# Mutations of a minibinder against a ketosteroid isomerase-like protein

The target was a ketosteroid isomerase-like protein from Pseudonocardiaceae.

Target sequence: MSQPASPREVAESLSKRFRNRSWAELSELYDENAVVEHPFALPQPMRTEGRAALHERFLSAPTRPFEMSWSAEVIYQTDDPEVVIMQYDSTLTAKEGGKTVTGANLLVIRVRDGRIVHSVDFHNHAAFATLME

Starting binder sequence: SLLFKVLFEFAKKEFGMPDETAKKKLKKLRKAFRLSLKDVGKGKMTYKDFAKKMEKVIMEQLGGESKKQQKKFFRVFVDYLNSLNF

A model of the two together, with the target as the first chain:
Amino acid sequence: MSQPASPREVAESLSKRFRNRSWAELSELYDENAVVEHPFALPQPMRTEGRAALHERFLSAPTRPFEMSWSAEVIYQTDDPEVVIMQYDSTLTAKEGGKTVTGANLLVIRVRDGRIVHSVDFHNHAAFATLME
Amino acid sequence: SLLFKVLFEFAKKEFGMPDETAKKKLKKLRKAFRLSLKDVGKGKMTYKDFAKKMEKVIMEQLGGESKKQQKKFFRVFVDYLNSLNF
């Protein structure tokens, strides 16, 4: 009980909470001042600052025009003991019409004291955006 | 199609745009969106170029509206696209 969760353990918790659709419990994994970046976001790179803003984004998940499922998860430990990389596929299914798109994802996650302080989230936004065509 | 439904209602409500005019303008925007996404997916267009292309098409289709209204429309477009990000 004397050690905070490792970066791998935090990434595993993040994945599990997404798979369980535990939207209200995701922000707990993030530091109060955490920064999440989405370099491939459309129409331009996006940045979210702070646990409170992340919480609101996570809670908005049920309002999205698609459902998500996930597969092929792998977590890599890096030379930096604070940093892990999580790779996975996600499949988005449009709630209207049932069109599906699968895309690869890669998250570079830095963890300190058992909480995510910085995450750079690479998603295949261009592929996923075809649901909106 | 949910994006373009939202944009259609926005154009009608905020600009007072007649249904047929809104349909025509949004049809051109929708086509540009689809074709540009293909180019991004093929590596022929960067995300930065995609943003510029979409803004340009919005300006062309809403050229009869004020700059403030064009920016407001672009903001709705951007906000809705960001719903795809986690």

All structures and effects on binding described here came from computational prediction, not from laboratory measurement.

## The binder's first three helices

Glutamine in place of Tyr47, in helix 3 of the binder, was predicted to boost binding. Tyrosine had rested against target Phe40 and Leu42. Glutamine kept those contacts, reached Pro45 and hydrogen-bonded to the backbone of Pro39 and Ala41, suggesting that its amide suited this target loop. The mutant became the parent sequence.

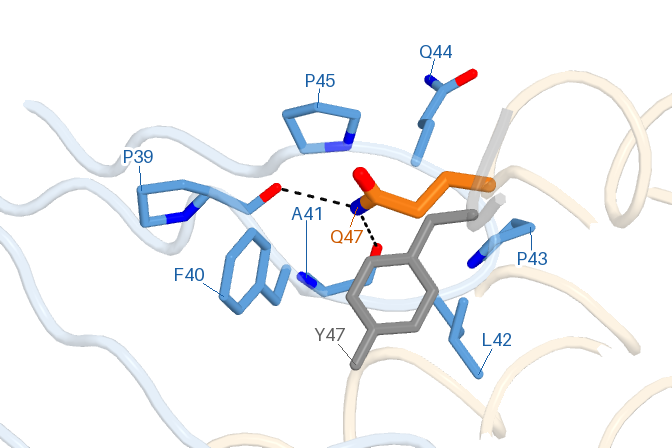
Glutamine (orange) in place of Tyr47 (gray), with target residues Pro39 to Pro45 in blue. Dashes in these pictures mark polar contacts in a single prediction; the text follows the consensus of the predictions, so the two can differ.

With phenylalanine in place of Leu2 and tryptophan in place of Leu37, predicted affinity fell sharply. Leu2 had touched target Pro65, and Leu37 target Ala129 and Thr130. The mutant could not be placed reliably on the target, perhaps because one or both rings were too bulky.

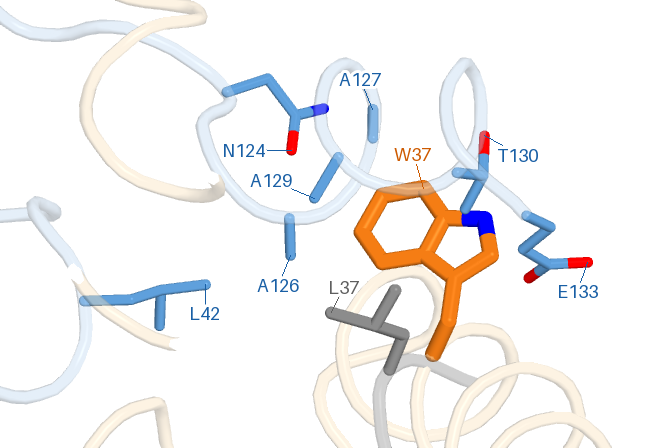
Tryptophan in place of Leu37, near target Ala126, Ala129, Thr130 and Glu133.

After methionine replaced Phe33 and valine replaced Gln47, the binder was expected to bind far more loosely. Phe33 had lain against target Met132 and Glu133, and a valine side chain could not supply the hydrogen bonds of Gln47. No dependable complex emerged, and either mutation could have been responsible.

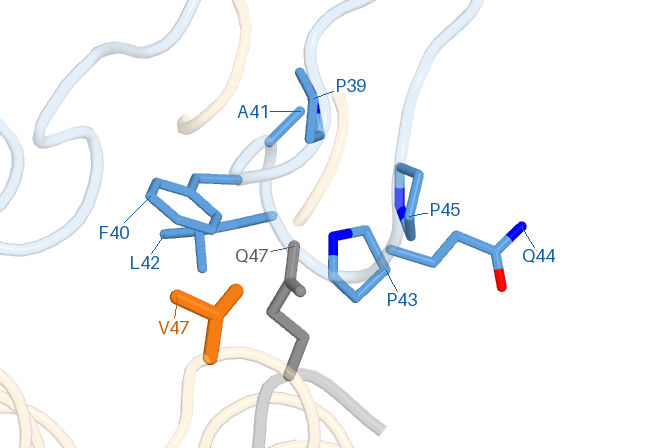
Valine in place of Gln47, beside target Pro39 to Pro45.

Carrying asparagine in place of Lys5 and phenylalanine in place of Glu65, the binder was predicted to bind much like the parent sequence, which was retained. The salt bridge from Lys5 to target Glu96 disappeared, while binder position 65 made no lasting contact with the target in either form.

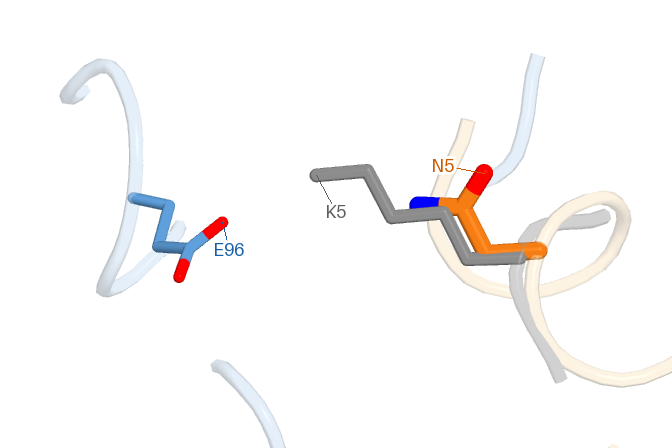
Asparagine in place of Lys5, with target Glu96.

## Helix 4 of the binder and the target's terminal helix

Given glycine in place of Leu81, the mutant was expected to fall far short of the parent sequence. Leucine had packed against target Leu42 and Pro43, and without it the binder's placement became uncertain. Glycine probably removed nonpolar bulk and may have loosened helix 4.

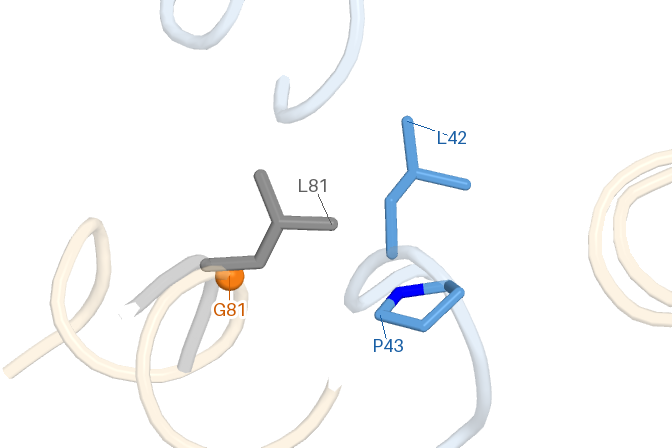
Glycine in place of Leu81, with target Leu42 and Pro43.

In this binder, threonine in place of Tyr80 greatly strengthened predicted binding and was carried forward. Both side chains only grazed target Met132, so their own contacts did not explain the gain. The binder may have settled differently: its Gln47 reached target Gln44 and its Phe77 met target Pro43, while its Leu81 left target Leu42 and Pro43.

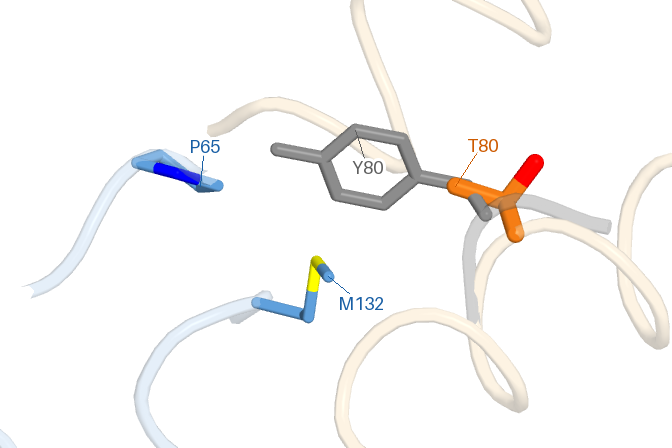
Threonine in place of Tyr80, with target Pro65 and Met132.

With methionine in place of Leu81, computed affinity rose, and the mutation was kept. Leucine by then touched only Met132 on the target, whereas methionine also reached Leu42 and Pro43. The longer, flexible side chain apparently spanned the target's loop and terminal helix. Binder Ser1 also gained a hydrogen bond to the backbone of target Glu133.

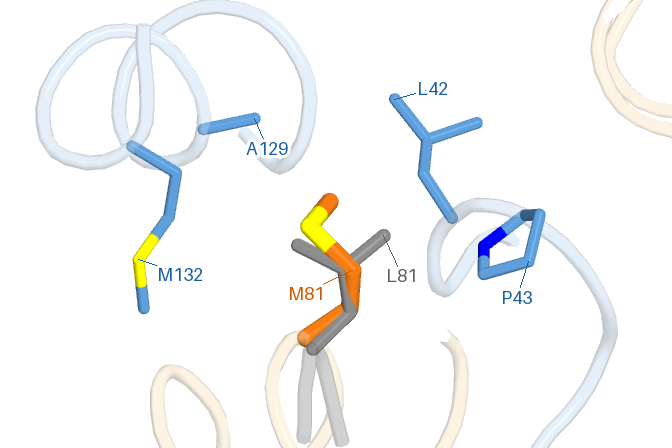
Methionine in place of Leu81, among target Leu42, Pro43, Ala129 and Met132.

After isoleucine replaced Leu37 and threonine replaced Ser83, the binder was predicted to bind more tightly, and both mutations entered the parent sequence. Ile37 kept target Ala129 but gave up Thr130 and Glu133. Thr83 settled against target Arg64, which serine had only brushed, and binder Leu2 reached target Phe66. Neither mutation was tested alone, so the credit could not be divided.

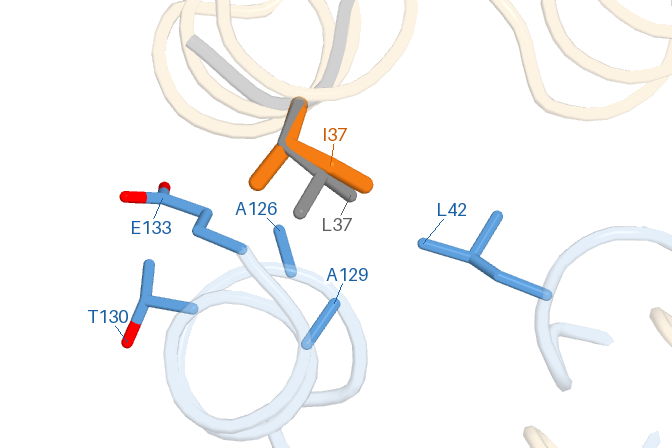
Isoleucine in place of Leu37, near target Ala129, Thr130 and Glu133.

## Packing around target Pro43 and Met132

Carrying phenylalanine in place of Ala51, the binder was modelled as binding far worse than the parent sequence. The ring added target Leu42 to alanine's contact with Pro43, but binder Arg30 and Arg34 lost hold of target Glu133. Extra bulk here may have displaced the binder elsewhere.

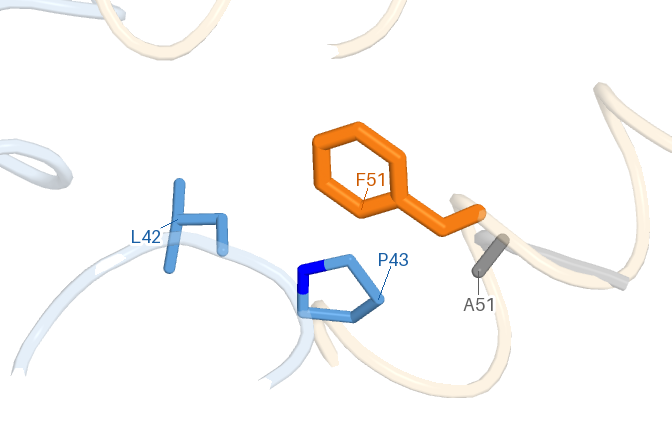
Phenylalanine in place of Ala51, by target Leu42 and Pro43, with the old binder laid onto the new pose.

Given threonine in place of Leu3, the mutant was expected to trail the parent sequence by a wide margin. Leucine had packed against target Met132, which threonine scarcely reached. A shorter, more polar side chain probably made a poor partner for methionine.

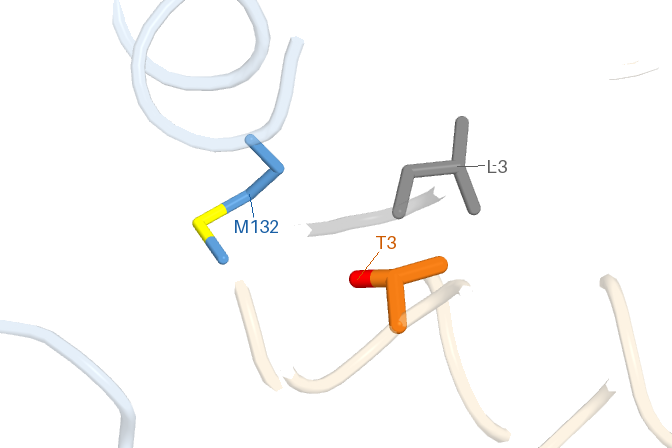
Threonine in place of Leu3, with target Met132.

Valine in place of Phe77, together with alanine in place of Leu84, greatly reduced predicted binding. Position 77 still touched target Pro43. Leu84, however, had contacted target Phe66, Phe128, Leu131 and Met132, of which alanine retained only Phe128. Lost hydrophobic packing was a plausible cause, although the mutations were not separated.

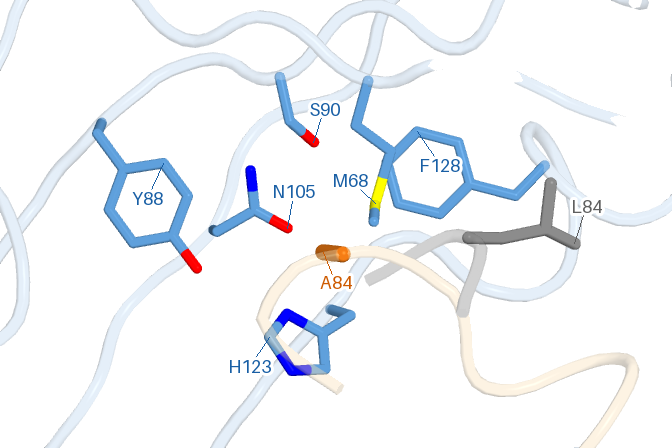
Alanine in place of Leu84, near target Met68, His123 and Phe128, with the old binder laid onto the new pose.

With asparagine in place of Phe77, computed affinity dropped steeply. The phenyl ring had lain against target Pro43, and the mutant had no well-defined bound arrangement. Aromatic rings pack favorably against proline, an interaction that a small polar amide presumably could not replace.

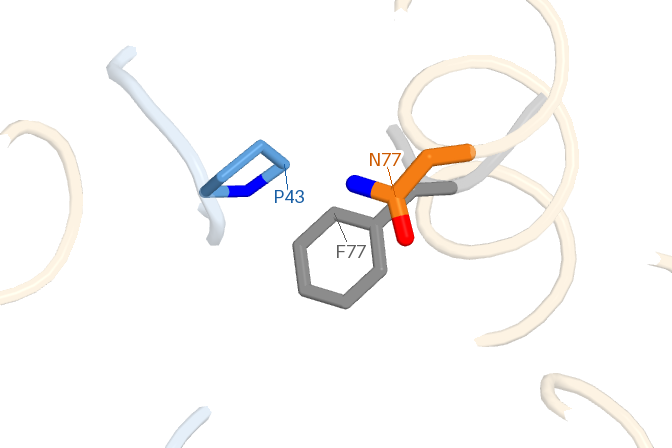
Asparagine in place of Phe77, with target Pro43.

## The target's loops and the binder's ends

After methionine replaced Gln47, the binder was expected to bind more loosely. Methionine still touched target Phe40 and Leu42, but lost Gln44, Pro45 and the hydrogen bonds to Pro39 and Ala41. Since the side chains were similar in size, the result pointed to the value of the amide.

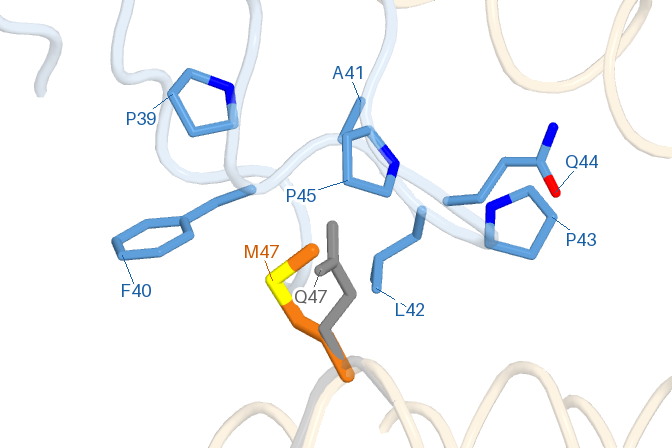
Methionine in place of Gln47, beside target Pro39 to Pro45.

Carrying lysine in place of Met81 and isoleucine in place of Phe86, the binder was predicted to bind much worse than the parent sequence. Lysine lost target Leu42 and brought a charge to a nonpolar surface. Isoleucine kept target Phe66, Met68 and Leu92, but exchanged Trp23, Ala61 and Arg64 for His123, Phe128 and a backbone hydrogen bond to Arg57. The charge, the missing ring or both may have been costly.

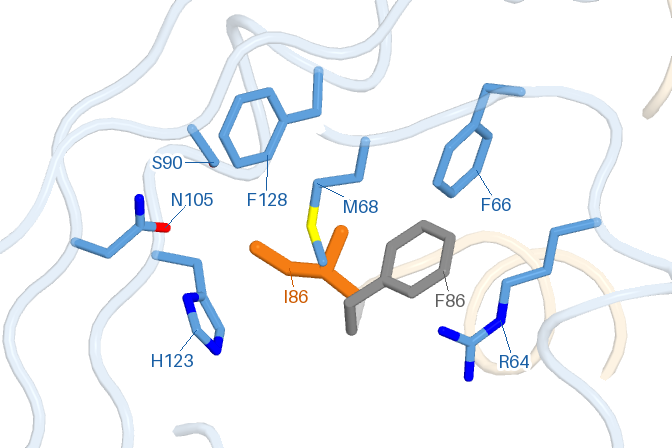
Isoleucine in place of Phe86, near target Arg64, Phe66, Met68, His123 and Phe128.

Given arginine in place of Gln47, the mutant was expected to fall short of the parent sequence. Arginine touched target Phe40 and Leu42 without reproducing glutamine's hydrogen bonds. Polarity alone seemed insufficient, probably because the target backbone required a particular reach and geometry.

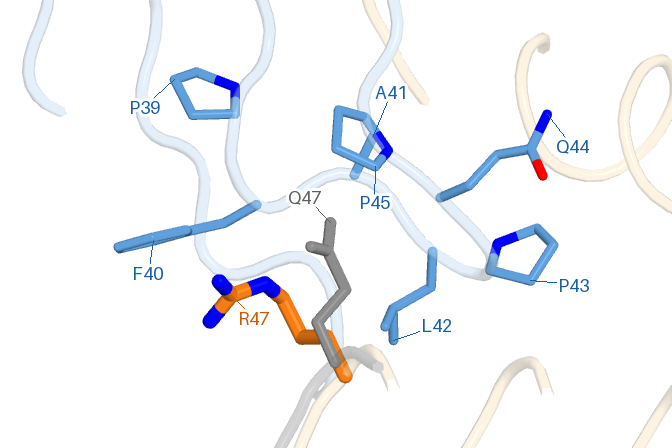
Arginine in place of Gln47, beside target Pro39 to Pro45.

In this binder, leucine in place of Val78 severely weakened predicted binding. Leucine kept target Pro43 but lost Gln44, while binder Phe74 and Thr80 parted from target Pro43 and Met132, respectively. Even this modest enlargement may have shifted helix 4.

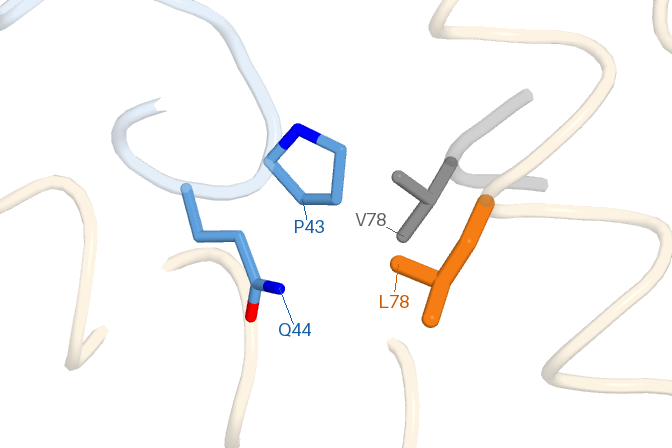
Leucine in place of Val78, with target Pro43 and Gln44.

With asparagine in place of Lys5 as the sole mutation, predicted affinity held about steady, and the parent sequence was retained. The salt bridge to target Glu96 again vanished, suggesting that it contributed little.

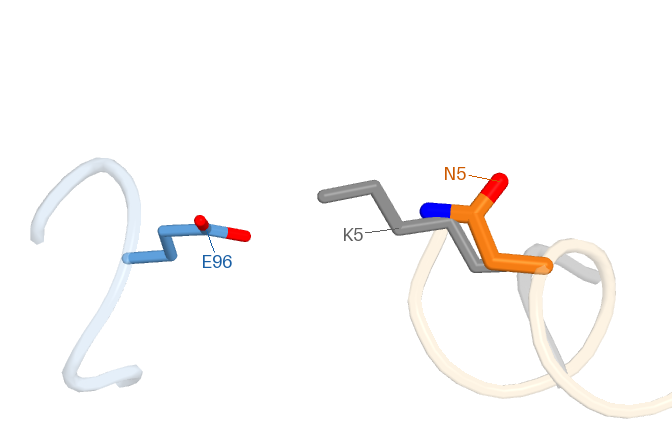
Asparagine in place of Lys5, shown with target Glu96.

## The interface as a whole

The best design carried Ile37, Gln47, Thr80, Met81 and Thr83. It was predicted to bind far better than the starting binder, with a confidently modelled interface.

Final binder sequence: SLLFKVLFEFAKKEFGMPDETAKKKLKKLRKAFRLSIKDVGKGKMTQKDFAKKMEKVIMEQLGGESKKQQKKFFRVFVDTMNTLNF

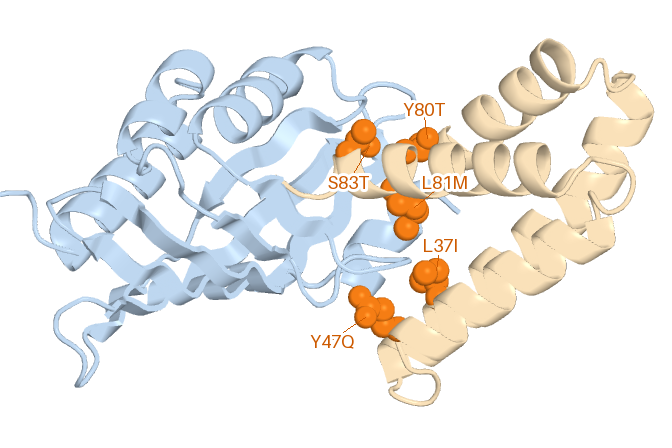
The final complex, with the target in pale blue, the binder in pale orange and side chains that differ from the start as orange spheres.

The predictions favored a largely hydrophobic binder face with a well-placed amide. Against the target loop from Pro39 to Pro45, they preferred glutamine at binder position 47, a small residue at 51, an aromatic ring at 77 and compact valine at 78. Toward target Met132, they favored leucine at binder position 3, threonine over tyrosine at 80, and a methionine at 81 that also reached the loop. Binder Leu84 and Phe86 covered the nonpolar surface around target Phe66, although their value, like that of Phe33, Ile37 and Thr83, was inferred only from paired mutations.

The salt bridge from binder Lys5 appeared dispensable. The predictions disfavored added bulk at binder positions 51 and 78, small polar residues at 3 and 77, glycine at 81, and side chains at 47 that gave up the hydrogen bonds to the target backbone.